Student: Which surface of the target does this antibody Fv cover? The target is a DNA binding HTH domain-containing protein from the Bacteroidota/Chlorobiota group.

Target sequence: MKTKKVYLPRGVIQLVARKLGITRQNVYQRLKRNDEFTIDLLENVLRDYIKEQNERNQRAKLKLEFIKEQLKRFNGLS

Starting antibody: VH: QVQLQQPGTDLVKPGASVKLSCKASGYSLTNQVLHWVKQRPGQGLEWIGNILLGSGRTNQNEKFKNKATLTVDKSSSTAYMHLSSLTSEDSAVYYCAIIYDGHYYWGQGTTLTVSS VL: DIVMTQSQKFMSTSVGDRVSVTCKASQNIGNDLAWYQQKPGQSPKALIYSTSKRYSGVPDRFTGSGSGTDFTLTISDVQSEDLTEYFCEQTYGTTYTFGGGTKLEIK

The two are predicted to dock like this:
């Protein structure tokens, strides 16, 4: 199903709100008004969010590889 | 934890300019919003404006648009407020503040005295 | 500009009392209201954001309420260190404004 909206992670909007000292609703109102300050802040926060998610995914992949190796040793499948 | 370092006092003559500093430390601050607040002796608080430390974009109180210029040096994590054409009305304590991780951090303030 | 009015500049109270500091906005600001405490010779301390949300480390005896144009900071079980000055601030607009302040004094 297609949608015309771009959805932002709720955690990103909440973090922007906390940095400005305002509500999430006010963040959305400022974005709707094309407030450049809020847009710049959102872009920076979103960039960091994406970087952190990529790092978490990499750590999860390494943890899975470690578990697989331990299972081979336990089962004698080296 | 954020620490905001401001000089304690500055004494200047009427008509001069001054550049007040606020050095942030403890974290990478590229995504932080830094606020400037004025308080004249015996008076309330007055919001001057804020600056996004990552980009240098600002919002300012209209009252201060021709008085204060907000800038940031990203490499030193230092925000600056340049005050021009100083008068006795500019004598005040100037605070900087950041909201980080559920805490609201304030500098100790710079006391600016404009005296002839 | 959105004008924030704290109609009482001074209020008298006693340790152990419950006191309410009021703040009125010149227009509807939703819940975009903060409260600050300032002791003499010190930097302001943020207490409340978004009308009713406490910052970390703020005691439970501080509660915020209201919406729209009328807001209240309530201090239950007043302590001696609470006898100082309180400011409201609207954060609804992209430019912020403070109220004039209310100083709590010993009765």

Tutor: A mostly helical surface. Heavy-chain loops cover L20, F37 and L41, with K19, D40 and D48 alongside, while the light chain reaches N26 and R30. Antibody residues take H: or L: and are numbered sequentially along each chain; unprefixed residues are the target's. Every structure and outcome here is a prediction, with no measured affinity behind it.

Student: Summarise the binding consequence of H:N50I, L:D32N and L:G93S.

Tutor: Enhanced binding is predicted, making this candidate the parent. L:N32 keeps the hydrogen bond to N26 and adds one to T23. Position H:50 still rests against F37, and L:93 still bonds to R30 through its backbone. The added bond may help, but no mutation is isolated.

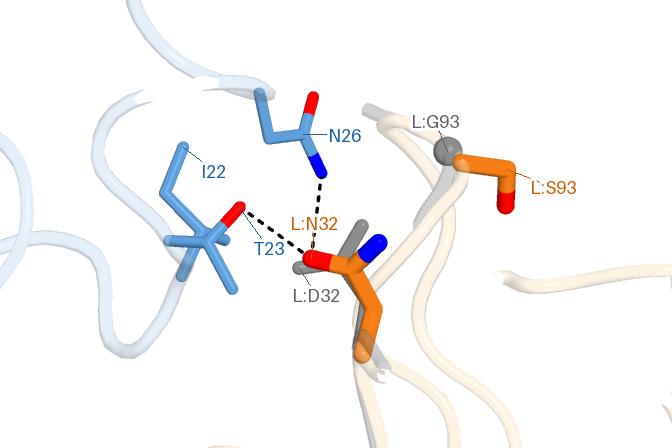
L:D32N and L:G93S beside I22, T23 and N26, with old side chains gray, new ones orange and target residues blue. Throughout, dashed lines are the polar contacts of just the one model drawn; some don't hold up in repeat predictions, and the text doesn't count them.

Student: What do H:T30A, H:I50L and L:Y96M do to complex formation?

Tutor: It is predicted to be disfavoured. Methionine cannot reproduce the hydrogen bond from L:Y96 to the L20 backbone and only grazes I22, a plausible cost. H:L50 still meets F37, and H:30 is peripheral either way.

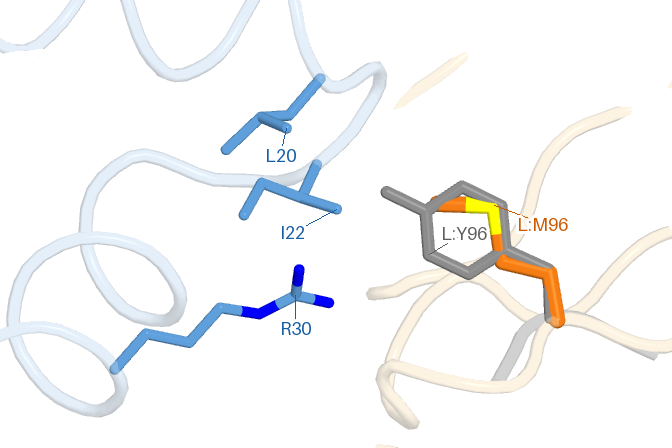
L:Y96M with L20, I22 and R30.

Student: How would you classify L:T91V?

Tutor: Neutral in the prediction, so the parent stays. Swapping hydroxyl for methyl loses a hydrogen bond to the G21 backbone but adds packing against I22, perhaps an even trade. Backbone bonds to N26 and R30 survive.

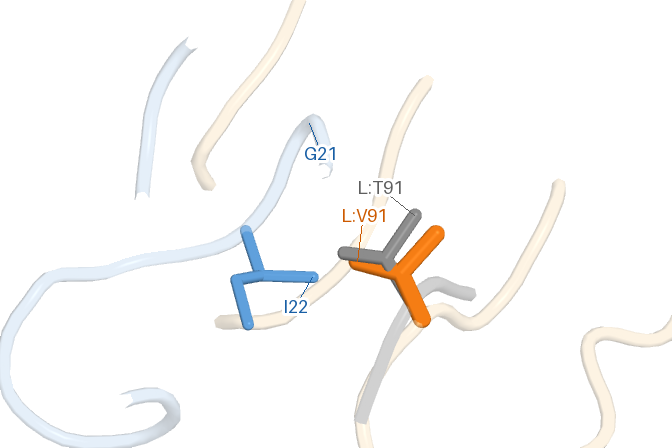
L:T91V with G21 and I22.

Student: What does L:N31G mean for binding?

Tutor: Enhanced predicted binding, and a new parent. Both residues only brush T23, but neighbouring L:N32 now packs against it, and the L:Y92 backbone gains a bond to R30. Glycine's flexibility may let the loop settle closer.

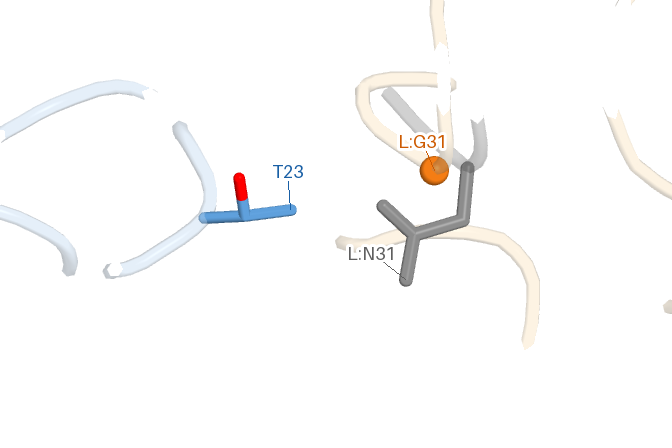
L:N31G beside T23.

Student: Predict the outcome of H:L52I, L:Y92T and L:Y96E.

Tutor: Complex formation is predicted to be strongly disfavoured. H:I52 keeps leucine's contacts with F37, D40 and L41. However, L:92 loses its backbone bonds to N26 and R30, L:96 its bond to L20, and L:N32 its bonds to T23. The damage appears concentrated in the light chain.

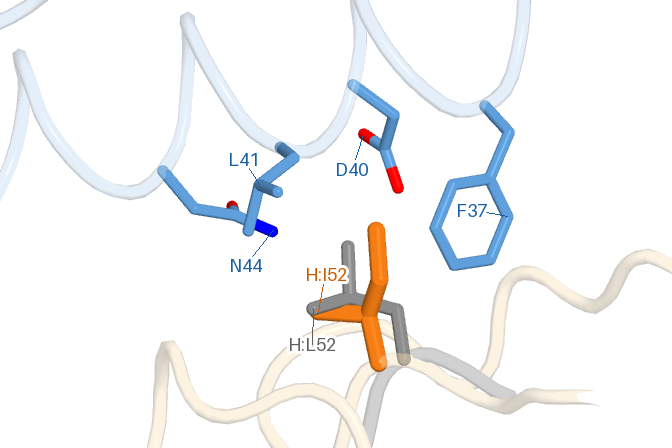
H:L52I among F37, D40, L41 and N44.

Student: How do H:N31S and H:Y104M affect affinity?

Tutor: They are predicted to enhance it, and both carry forward. H:S31 keeps the bonds to K19 and D48, gives up one to the N44 backbone, and packs against V45 as well as N44. The smaller side chain may fit better, though H:104, without lasting target contact either way, could contribute indirectly.

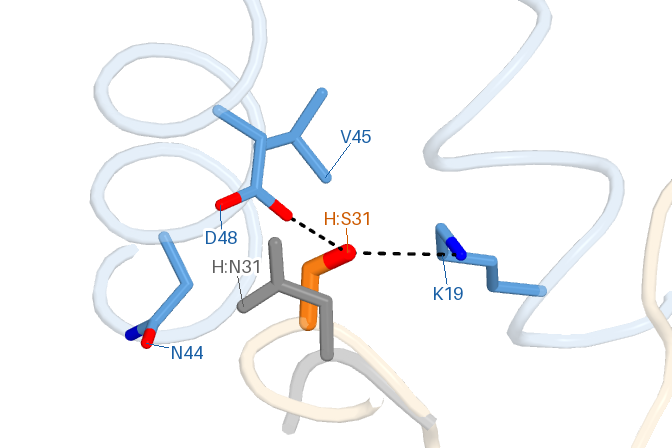
H:N31S with K19, N44, V45 and D48.

Student: Summarise the effect of H:I51S and L:G31I.

Tutor: Reduced binding is predicted. L:I31 packs against T23, but L:N32 stops packing on T23 and N26, and L:Y92 loses its R30 bond. That fits a need for room at L:31, although H:51, which only skims F37, changes too.

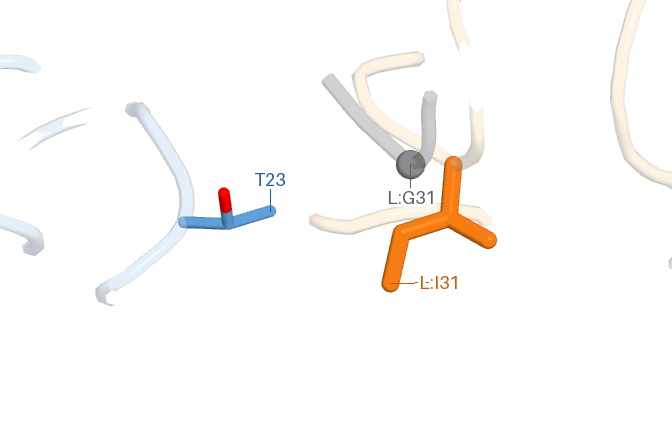
L:G31I beside T23.

Student: What happens to the complex with H:Q32E?

Tutor: Its formation is predicted to be about unaffected, so the parent stands. A glancing contact with K19 becomes a salt bridge. The cost of stripping water from both charges may cancel the attraction.

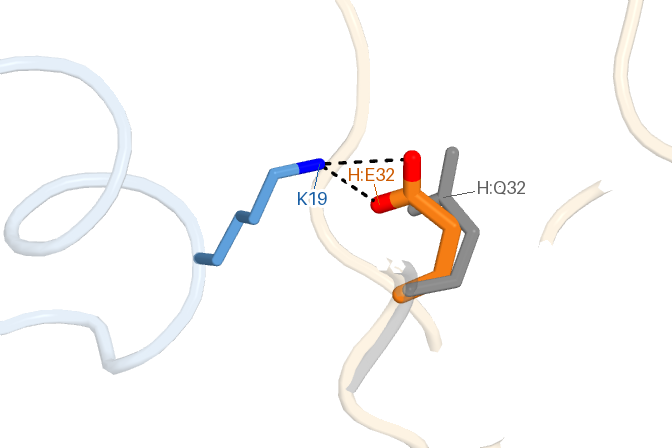
H:Q32E beside K19.

Student: Classify H:S55G with L:Y92M.

Tutor: Predicted neutral, and not retained. Glycine loses the H:S55 hydrogen bond to D40, while the H:T30 backbone gains one to N44. L:M92 preserves both backbone bonds, to N26 and R30, suggesting that the aromatic ring is dispensable.

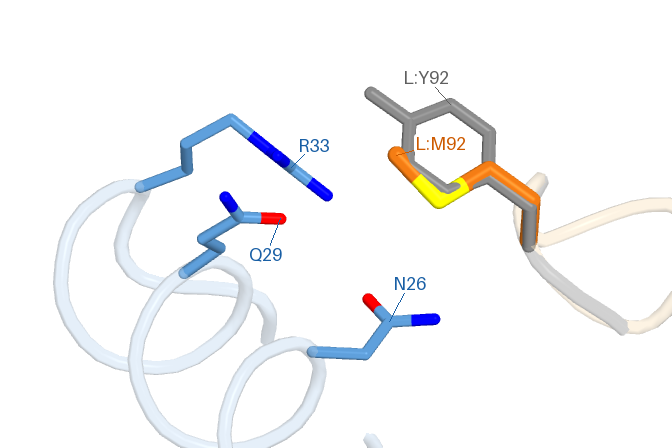
L:Y92M with N26, Q29 and R33.

Student: How does binding respond to H:T30N, H:I50N and L:K53S?

Tutor: It is essentially unaltered in the model, leaving the parent in place. H:30 exchanges a D48 bond for a backbone bond to N44, and L:S53 removes a positive charge near R24, while bonds from H:S55 to D40 and L:T91 to N26 disappear. Asparagine at H:50 still packs against F37, so isoleucine seems optional.

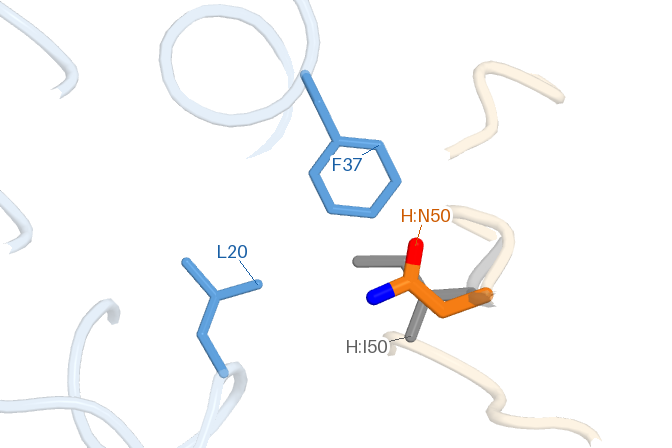
H:I50N with L20 and F37.

Student: Predict complex formation with H:S31E, H:H35E and H:G102Q.

Tutor: It is predicted to be disfavoured. H:E31 forms a salt bridge with K19 but loses serine's hydrogen bonds and puts negative charge beside D48. H:E35 loses histidine's bond to the K19 backbone. These costs may outweigh the new packing of H:Q102 against R18.

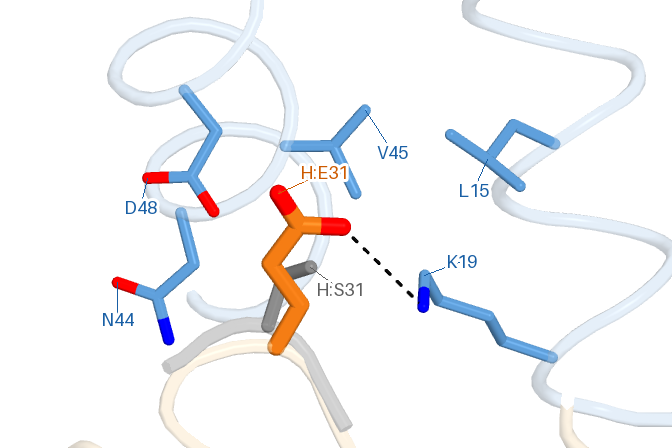
H:S31E with L15, K19, N44, V45 and D48.

Student: Where do H:R57Q, L:T91I and L:Y96F fall?

Tutor: Strongly affinity-reducing, by prediction. H:Q57 keeps its packing but cannot form arginine's salt bridges with E36 and D40. L:I91 gains contact with I22 but loses bonds to G21 and N26, and L:F96 lacks the hydroxyl that bonds to L20. With so many polar links gone together, the blame cannot be divided.

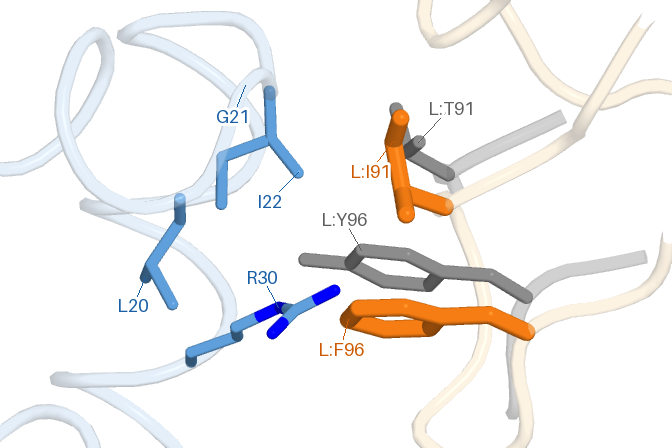
L:T91I and L:Y96F with L20, G21, I22 and R30.

Student: Summarise binding for H:S28T, H:S31P and H:I99M.

Tutor: Reduced predicted binding. Proline keeps the backbone bond to K19 and the packing on N44 and V45, but has no hydroxyl for D48, which may explain the decline. H:28 also loses a faint D48 contact, while H:M99 gains packing against R18.

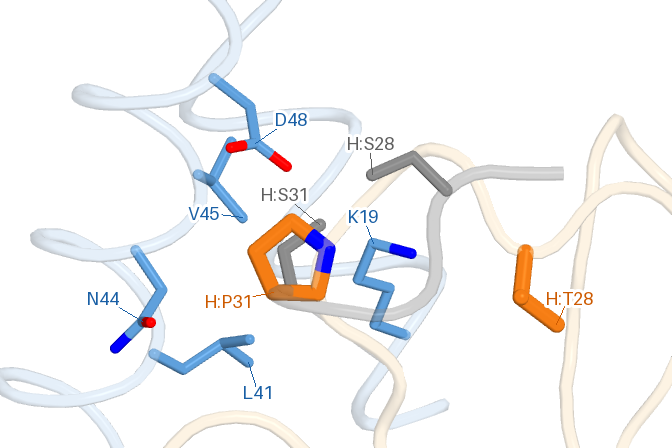
H:S31P and H:S28T with K19, L41, N44, V45 and D48.

Student: Do H:G102E and L:S50R shift complex formation?

Tutor: It is predicted to be about unaffected, so neither is kept. H:E102 forms a salt bridge with R18. L:R50 packs against I22 and T23 more than serine does, but brings positive charge near R18, so the effects may offset.

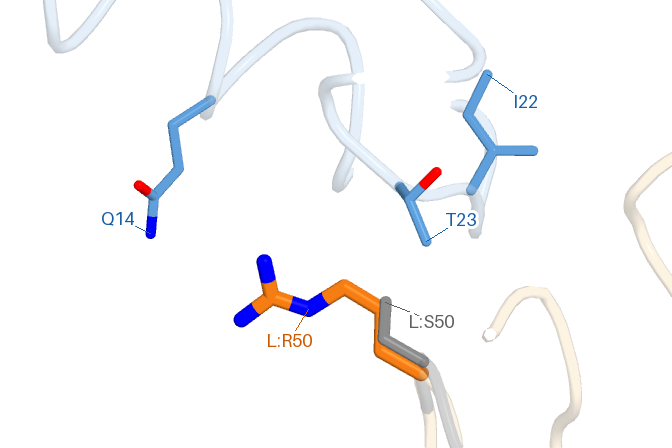
L:S50R with Q14, I22 and T23.

Student: Classify H:G54L, H:S55T and L:Y49L.

Tutor: Neutral in the model, so the parent remains. H:L54 adds packing against N44, while H:T55 loses the D40 hydrogen bond and L:L49 loses tyrosine's contact with R18. Gains and losses plausibly balance.

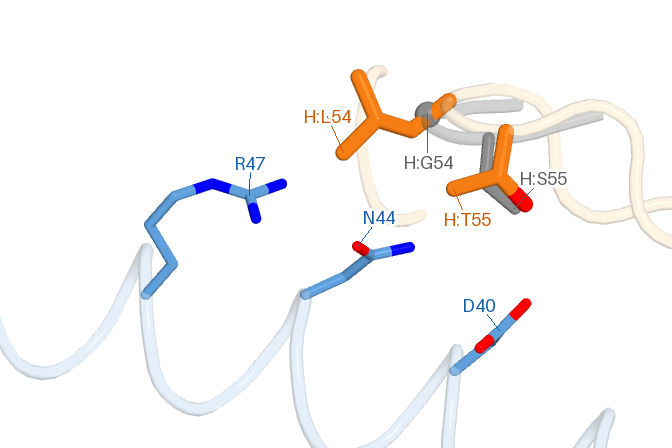
H:G54L and H:S55T with D40, N44 and R47.

Student: Which candidate is best overall?

Tutor: The one combining H:N31S, H:N50I, H:Y104M, L:N31G, L:D32N and L:G93S. Its predicted binding is far better than the starting antibody's, with moderate confidence in the modelled interface.

Final sequence: VH: QVQLQQPGTDLVKPGASVKLSCKASGYSLTSQVLHWVKQRPGQGLEWIGIILLGSGRTNQNEKFKNKATLTVDKSSSTAYMHLSSLTSEDSAVYYCAIIYDGHMYWGQGTTLTVSS VL: DIVMTQSQKFMSTSVGDRVSVTCKASQNIGGNLAWYQQKPGQSPKALIYSTSKRYSGVPDRFTGSGSGTDFTLTISDVQSEDLTEYFCEQTYSTTYTFGGGTKLEIK

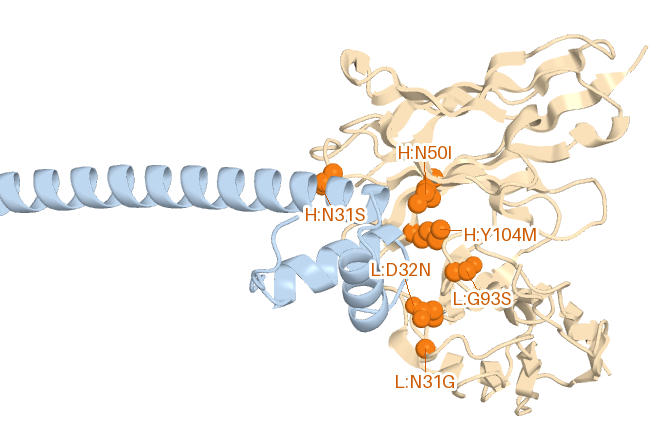
The whole final complex, with the target pale blue, the binder pale orange and side chains that differ from the start as orange spheres.

Student: What does this target want from a binder?

Tutor: The predictions favour nonpolar side chains, such as H:V33 and H:L52, over F37 and L41, ringed by well-placed polar groups. These include a small hydrogen-bonding residue at H:31 for D48, histidine at H:35 for the K19 backbone, and arginine at H:57 for E36 and D40.

In the light chain they favour glycine at L:31, asparagine at L:32 for T23 and N26, and a loop whose backbone at L:91 to L:93 reaches N26 and R30. They also favour tyrosine at L:96 for the L20 backbone: every candidate replacing it fares worse, though always with other mutations present.

Valine at L:91 and methionine at L:92 appear tolerated, and extra salt bridges to K19 or R18 bring no clear gain. The models argue against bulk at L:31, glutamate or proline at H:31, and trading established polar links for extra packing on several fronts at once.